# Tuning a minibinder against Csm2

The target is Csm2 from Hydrogenothermaceae, a small subunit of type III CRISPR interference complexes.

Target sequence: MKDRDFRNQGQYQRHSEEIQKLIKKIREGQNLASVLKPEEFAKPGGYAEKIVEELRNKLKTSQLRKIFTEIKNICEVQIKKPDSSKVEIYLLYPKLAYSMGRGLMPEDFYNLMEACLNKLENGSKEDFERFLQFITAIVAYNKKYDR

Starting design, an 81-residue minibinder: QDDFFARFVAFAEDNGDDEEVNQFFDDLSEDVKEAYRESRNEDETEEERRARDRRLLAALRRRFSRFIDRLKARRRRRRRR

Predicted complex (target, then binder):
């Protein structure tokens, strides 16, 4: 009989369910700024901390920081020059997919990032500002698990 | 559109090591950043920007193809050994 750890399944499913609800909200929303709320993602127990908890055993900290540094840099360029090229956003898709295929990030995180990037392809300055706040919160919570 | 990137990712997962694939991605990203640091056309229309993006993306796709060709050549050498 295969072991069935209902506590682990229940806890894992609960985090995944909340992340899936966020993904759905982003996909259905008009833009990122209207759906990503700092009071929902930045606080303890919010989305940013839950995402980091899911990643801590699946992605080395140096790899996570490298990916987020690049995303952060793209956001900063778009905030400063909103009419700049969107090509770097398109290049993130194969980069993220490669990381997921290597087991460096869970599928829920890939799907969350993909949903955000889809909205950012036509995103305003405010959308990039909100996304930058979101990834900054993720990076901040990640430091709690860094050696 | 996504089919090209999906095929690239699948081949790179099977045939590349993480260091060389990540370095390839880093080189591409730096080239894009450099191209836009050098552009100061504040009067560019949206259509002009999209045309520039299409040309840049086409050039980058050729770099994806050359990287894959390098991996294919290495796989052929390993098969002989």
């Amino acid at each position: 009989m295969k072991d069935r750890d209902f506590r682990n399944q229940g806890q894992y499913q609960r985090h995944s369910e909340e992340i899936q609800k966020l993904i759905k909200k982003i996909r259905e929303g008009q833009n990122l700024a209207s759906v990503l709320k700092p009071e929902e993602f930045a606080k303890p127990g919010g989305y940013a901390e839950k995402i980091v908890e899911e990643l801590r055993n699946k992605l080395k900290t140096s790899q996570l920081r490298k990916i987020f540094t690049e995303i952060k840099n793209i956001c900063e360029v778009q905030i400063k020059k909103p009419d700049s090229s969107k090509v770097e956003i398109y290049l993130l898709y194969p980069k993220l997919a490669y990381s997921m295929g290597r087991g460096l990030m869970p599928e829920d995180f890939y799907n969350l990032m993909e949903a955000c990037l889809n909205k950012l392809e036509n995103g305003s300055k405010e959308d990039f500002e909100r996304f930058l706040q979101f990834i900054t919160a993720i990076v901040a919570y990640n430091k709690k698990y860094d050696r | 559109q996504d089919d090209f990137f999906a095929r690239f990712v699948a081949f790179a997962e099977d045939n590349g090591d993480d260091e060389e694939v990540n370095q390839f991605f880093d080189d591409l990203s730096e080239d894009v950043k450099e191209a836009y640091r050098e552009s100061r056309n504040e009067d560019e229309t949206e259509e002009e920007r999209r045309a520039r993006d299409r040309r840049l993306l086409a050039a980058l796709r050729r770099r994806f193809s050359r990287f894959i060709d390098r991996l294919k050549a290495r796989r052929r050498r390993r098969r002989r050994r």

The site centres on a target helix running through V87, Y90, L91, P94, K95, Y98 and R102, flanked by the loop holding D83 and S85 and by a helix bearing K66 and E70. Nothing here is measured: all structures and effects on binding are model predictions. Changes are always to the binder, and the residues they touch belong to the target.

## Candidate 1

The changes are E13M, F25R, Y36N and R49K. E13 lies against Y98 and G101, F25 covers P94, K95 and Y98, Y36 rests on S84 and S85, and R49 grazes D83 and K86.

Predicted binding is reduced, and no reliable pose emerges. Placing a charge on the hydrophobic patch under F25 is one plausible cause. The starting design remains the running best.

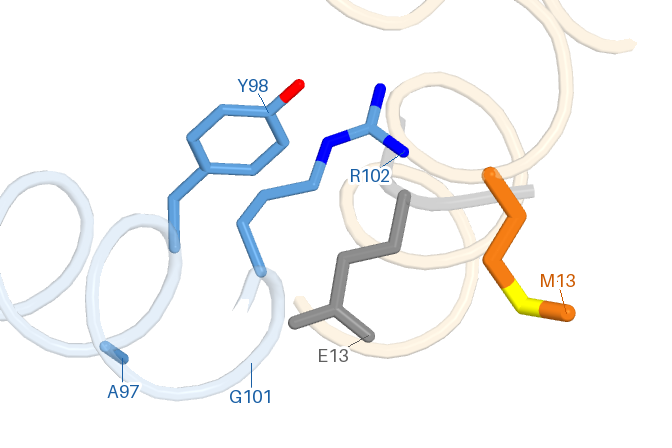
E13M overlaid on the earlier pose near Y98 and G101, with the old side chain gray, the new one orange and target residues blue. Only one of the repeated predictions is pictured each time, with dashes for its possible hydrogen bonds; the discussion ignores those that don't recur across predictions.

## Candidate 2

D17T alters a loop residue that brushes Y98 and R102.

Predicted affinity increases, and this becomes the running best. The threonine only skims Y98, so contacts do not explain the gain.

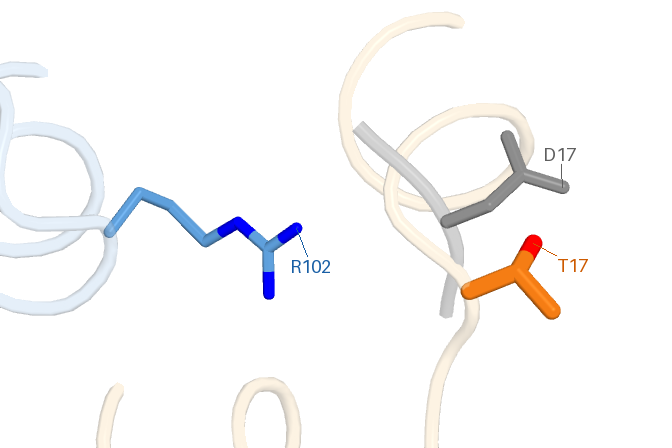
D17T beside target R102.

## Candidate 3

D53E and F64W both fall in binder helix 3. D53 hydrogen-bonds to S85 and the K86 backbone and touches V87; F64 sits on L91 and P94.

Predicted affinity is much lower, with no dependable pose. Either larger side chain may overfill its space.

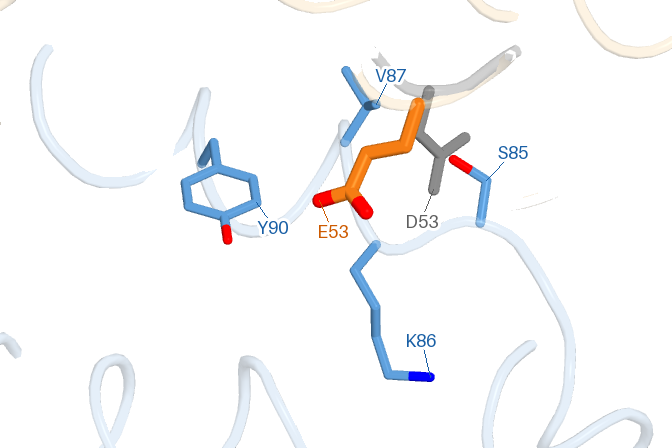
D53E overlaid on the earlier pose near target S85, K86 and V87.

## Candidate 4

Q1M changes a terminus with no lasting contact, and D53N changes the aspartate bonded to S85 and K86.

This is a far poorer predicted binder, and its placement is uncertain. D53N is the likelier cause: together with candidate 3, it suggests that the target loop needs both aspartate's charge and its short reach.

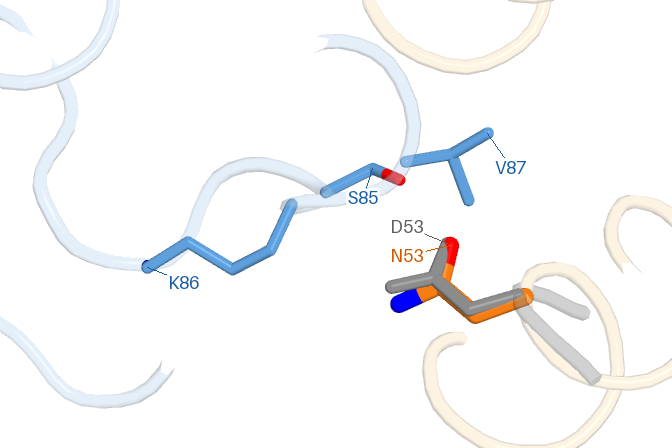
D53N overlaid on the earlier pose near target S85, K86 and V87.

## Candidate 5

V9Y, N22D, D26P and R40N come together. V9 nestles against P94, A97 and Y98, N22 grazes Y98, D26 forms a salt bridge with K66, and R40 has no stable partner.

Predicted binding is sharply reduced, and the model cannot place the binder with confidence. Tyrosine may crowd the interface, and proline may disrupt binder helix 2.

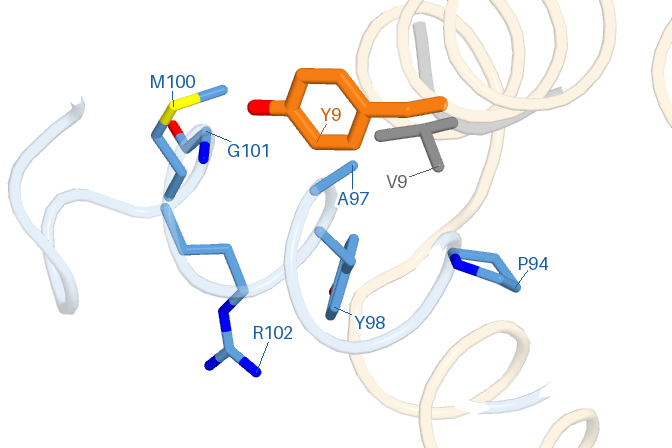
V9Y near target P94, A97 and Y98.

## Candidate 6

E13Y replaces the glutamate on Y98 and G101, while R52Q alters a residue without steady contacts.

Predicted affinity decreases. Y13 lies on G101 and R102, and the binder's G16 backbone bonds to R102. The ring no longer packs against Y98, which may be the cost.

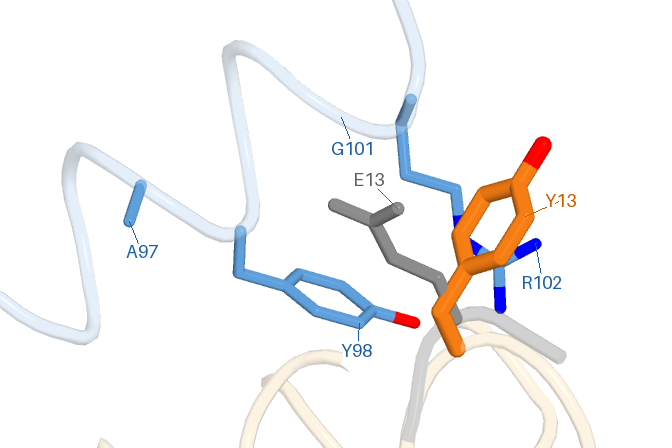
E13Y near target Y98, G101 and R102.

## Candidate 7

The changes are S29T and L57R. S29 hydrogen-bonds to E70 and K95; L57 touches V87 and Y90.

Predicted binding is greatly improved, making this the running best. T29 keeps the K95 bond, and R57 lies against Y90, as do binder F5 and L60 now. Binder D53 loses its K86 backbone bond. Fuller coverage of Y90 may explain the gain, though neither change is tried alone.

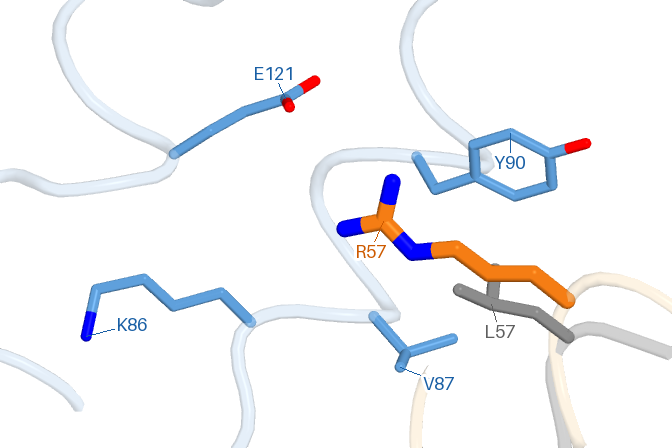
L57R near target V87, Y90 and E121.

## Candidate 8

F25L acts alone on the ring covering P94, K95 and Y98.

Predicted affinity decreases steeply, and no trustworthy pose remains. Leucine is also hydrophobic, so the patch probably needs phenylalanine's broad, flat surface.

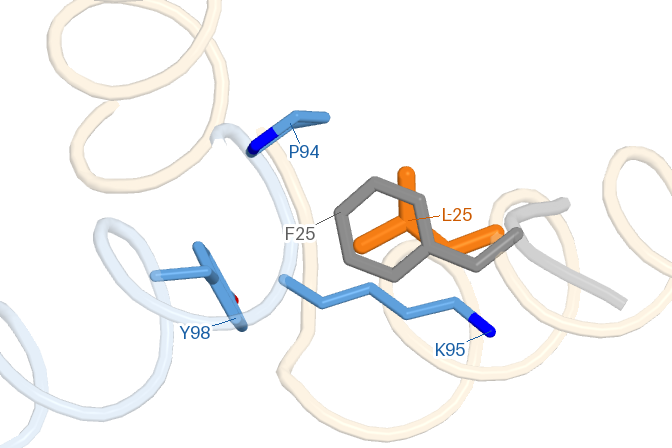
F25L near target P94, K95 and Y98.

## Candidate 9

This candidate carries F5Y, V32I, K33E and Y36E. F5 touches Y90, Y93 and P94, V32 meets V87 and L91, and K33 rests on E88. Y36 bonds to S85 and touches V87.

It is a much poorer predicted binder. Y5 retains only P94, I32 adds E88, and E36 keeps S85 but loses V87. E33 puts negative charge beside E88, a likely source of repulsion.

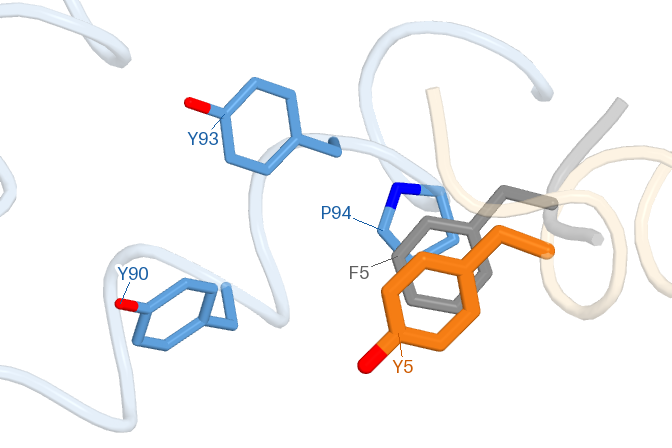
F5Y near target Y90, Y93 and P94.

## Candidate 10

T29S reverts the residue bonded to K95, and Y36M replaces the ring on S85 and V87.

Predicted binding is essentially unchanged, so candidate 7 stays the running best. S29 bonds to E70 and K95, M36 lies on S85 and E88, and binder R61 bonds to Y90. This hints that L57R matters more than S29T in candidate 7.

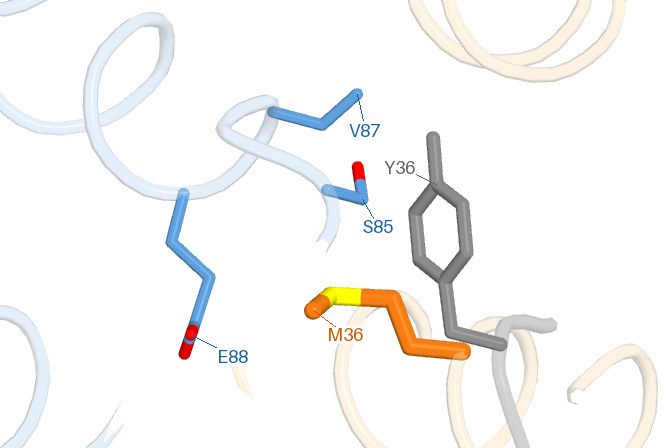
Y36M near target S85, V87 and E88.

## Candidate 11

The changes are E44A, R49K, L56V and R61E. E44 has no steady partner, R49 skims D83 and S85, L56 presses on V87, and R61 brushes Y90.

Predicted affinity is lower. K49 gains a salt bridge with D83 and E61 a hydrogen bond to Y90, but V56 scarcely reaches V87 and binder L60 leaves Y90. Lost packing may outweigh the new polar contacts.

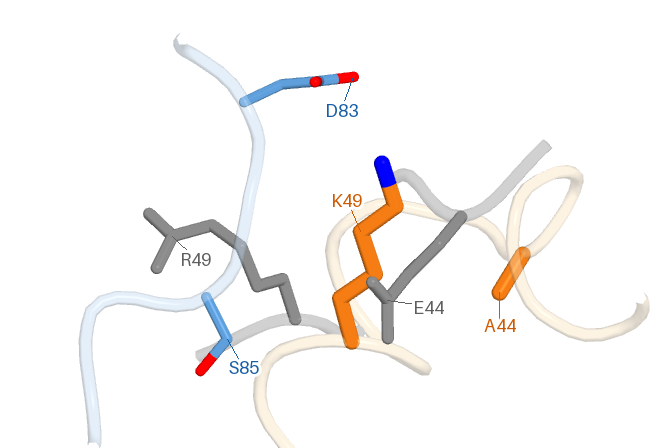
R49K and E44A, with target D83 and S85.

## Candidate 12

D2R, F5Y, N22D and K33R are combined. D2 makes no lasting contact, F5 spans Y90, Y93 and P94, N22 grazes Q63 and Y98, and K33 lies on E88.

Predicted binding is strongly reduced, despite salt bridges from R2 to E114, D22 to R102 and R33 to E88. Binder Y5 and L60 lose Y90, and binder D26 loses K66. Uncovering Y90 may contribute, but the cause is unresolved.

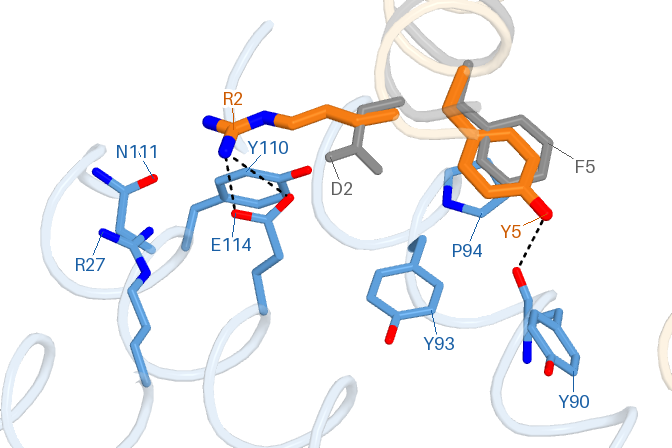
F5Y and D2R near target Y93, P94 and E114.

## Candidate 13

The changes are E13V, K33R, R49K and L60M. E13 rests on Y98 and G101, K33 on E88, and L60 on Y90 and L91; R49 skims D83 and S85.

This is a better predicted binder and takes over as the running best. V13 keeps its partners, R33 forms salt bridges with E70 and E88, K49 pairs with D83, and M60 adds V87. Compact hydrophobic packing and complementary charge could both help. K33R and R49K also appear in poorer candidates, so neither guarantees a gain.

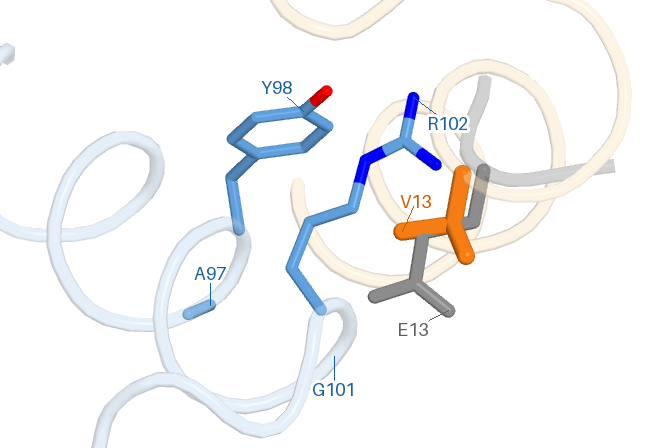
E13V near target Y98 and G101.

## Candidate 14

Q1S, Y36L, R40E and R55S are tried together. Q1 brushes Y93, and Y36 sits on S85 and bonds to its backbone. R40 and R55 lack stable contacts.

Predicted affinity is higher, giving a new running best. L36 touches S85 and V87, E40 lightly meets K81, and neither serine engages the target. Binder M60 leaves V87. Leucine may suit that hydrophobic edge, and glutamate the nearby lysine, but their effects are not separated.

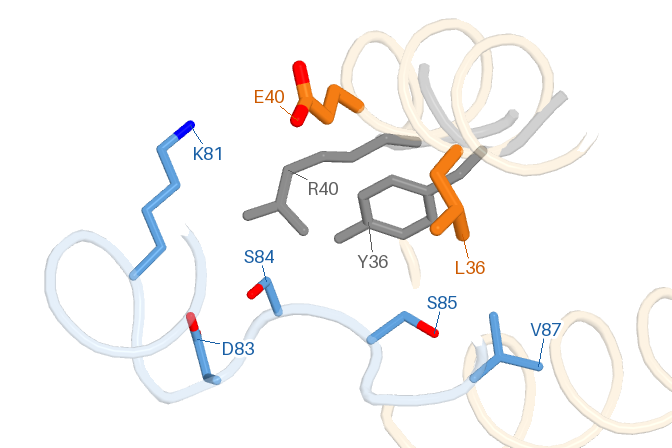
Y36L and R40E near target K81, S85 and V87.

## Candidate 15

The changes are F5Y, T17D, A35F and S55R. F5 touches P94, T17 grazes Y98 and R102, and A35 and S55 have no steady partners.

Predicted affinity is about the same, and the running best holds. The new residues repeat the old contacts. F5Y can evidently be tolerated, and reversing D17T shows no net cost in this combination.

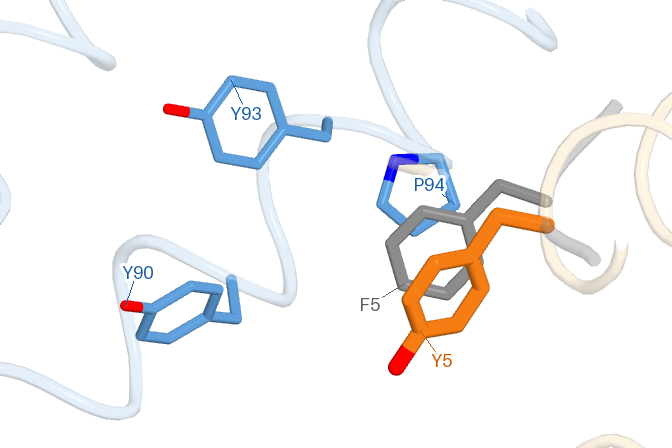
F5Y near target Y90, Y93 and P94.

## Candidate 16

V9L, T29M, K49R and R61L come together. V9 fits against P94, A97 and Y98, T29 bonds to K95, K49 brushes D83, and R61 has no lasting contact.

Predicted affinity decreases markedly. L9 keeps only Y98, while M29 gives up the K95 bond to lie on E88 and L91. Either loss could be responsible.

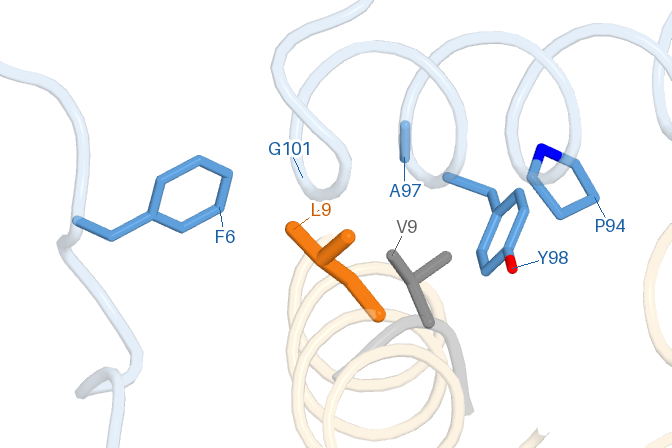
V9L near target P94, A97 and Y98.

## Candidate 17

F5A removes the ring on P94, and R81Q alters the terminus, which has no steady contact.

Predicted binding is effectively unchanged, and the changes are not kept. A5 touches Y93 and P94, suggesting that a ring is dispensable here.

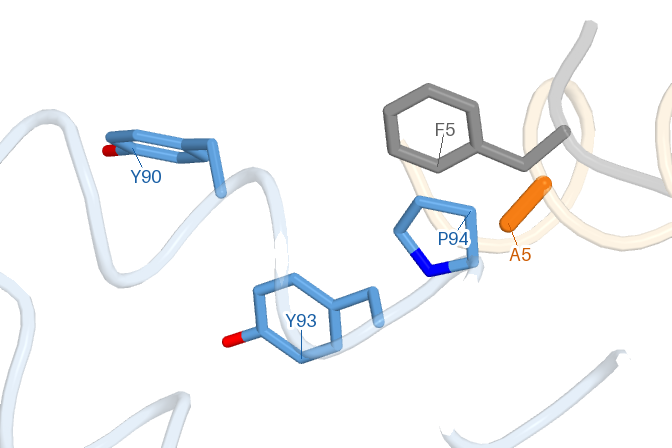
F5A near target Y90, Y93 and P94.

## Candidate 18

F5A again removes the ring on P94, now with A6R at a position lacking a stable partner.

Predicted affinity holds level. A5 meets Y93 and P94, and R6 reaches Y110, a peripheral contact with no evident benefit.

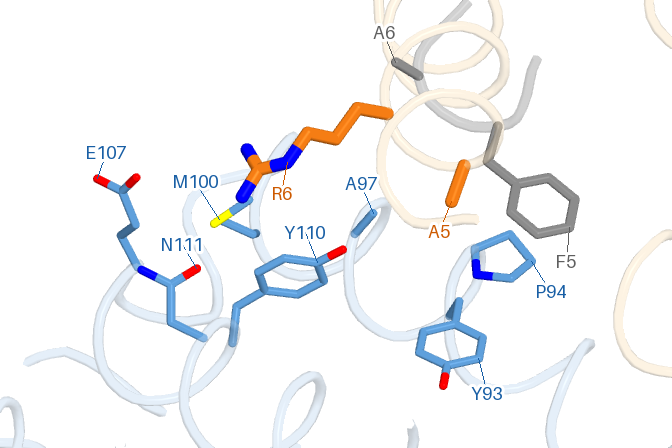
F5A and A6R near target Y93, P94 and Y110.

## What the target wants

The overall best is candidate 14, a far better predicted binder than the start, with a confidently modelled interface. It carries Q1S, E13V, D17T, S29T, K33R, Y36L, R40E, R49K, R55S, L57R and L60M.

Final sequence: SDDFFARFVAFAVDNGTDEEVNQFFDDLTEDVREALRESENEDETEEEKRARDRSLRAAMRRRFSRFIDRLKARRRRRRRR

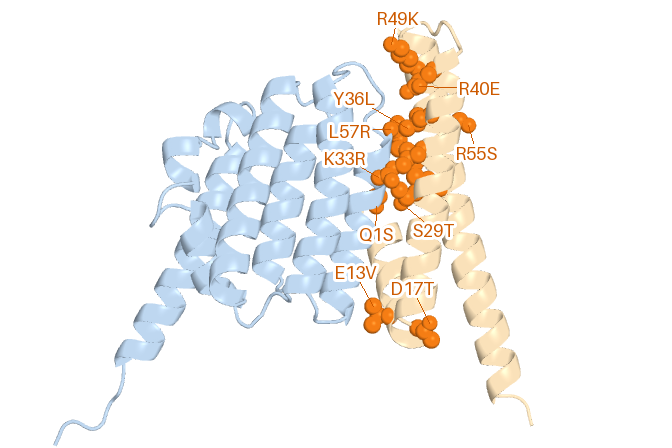
The final complex, with the target pale blue, the binder pale orange and side chains that differ from the start as orange spheres.

The predictions favor close hydrophobic packing along the target helix. Target P94 and Y98 are best covered by phenylalanine at binder position 25, with compact valines at 9 and 13. Target V87, Y90 and L91 are met by binder L36, L56, R57, M60 and F64.

Around this core, the predictions favor a small hydroxyl side chain at binder position 29 for target K95, aspartate at 53 for S85, and a positive side chain at 33 for E88. Threonine at 17 helps for unclear reasons, while position 5 accepts several sizes.

They disfavor shrinking F25 and, less certainly because other changes come along, enlarging V9, replacing D53, shortening L56 or placing negative charge beside target E88. Extra salt bridges do not appear to compensate for lost packing.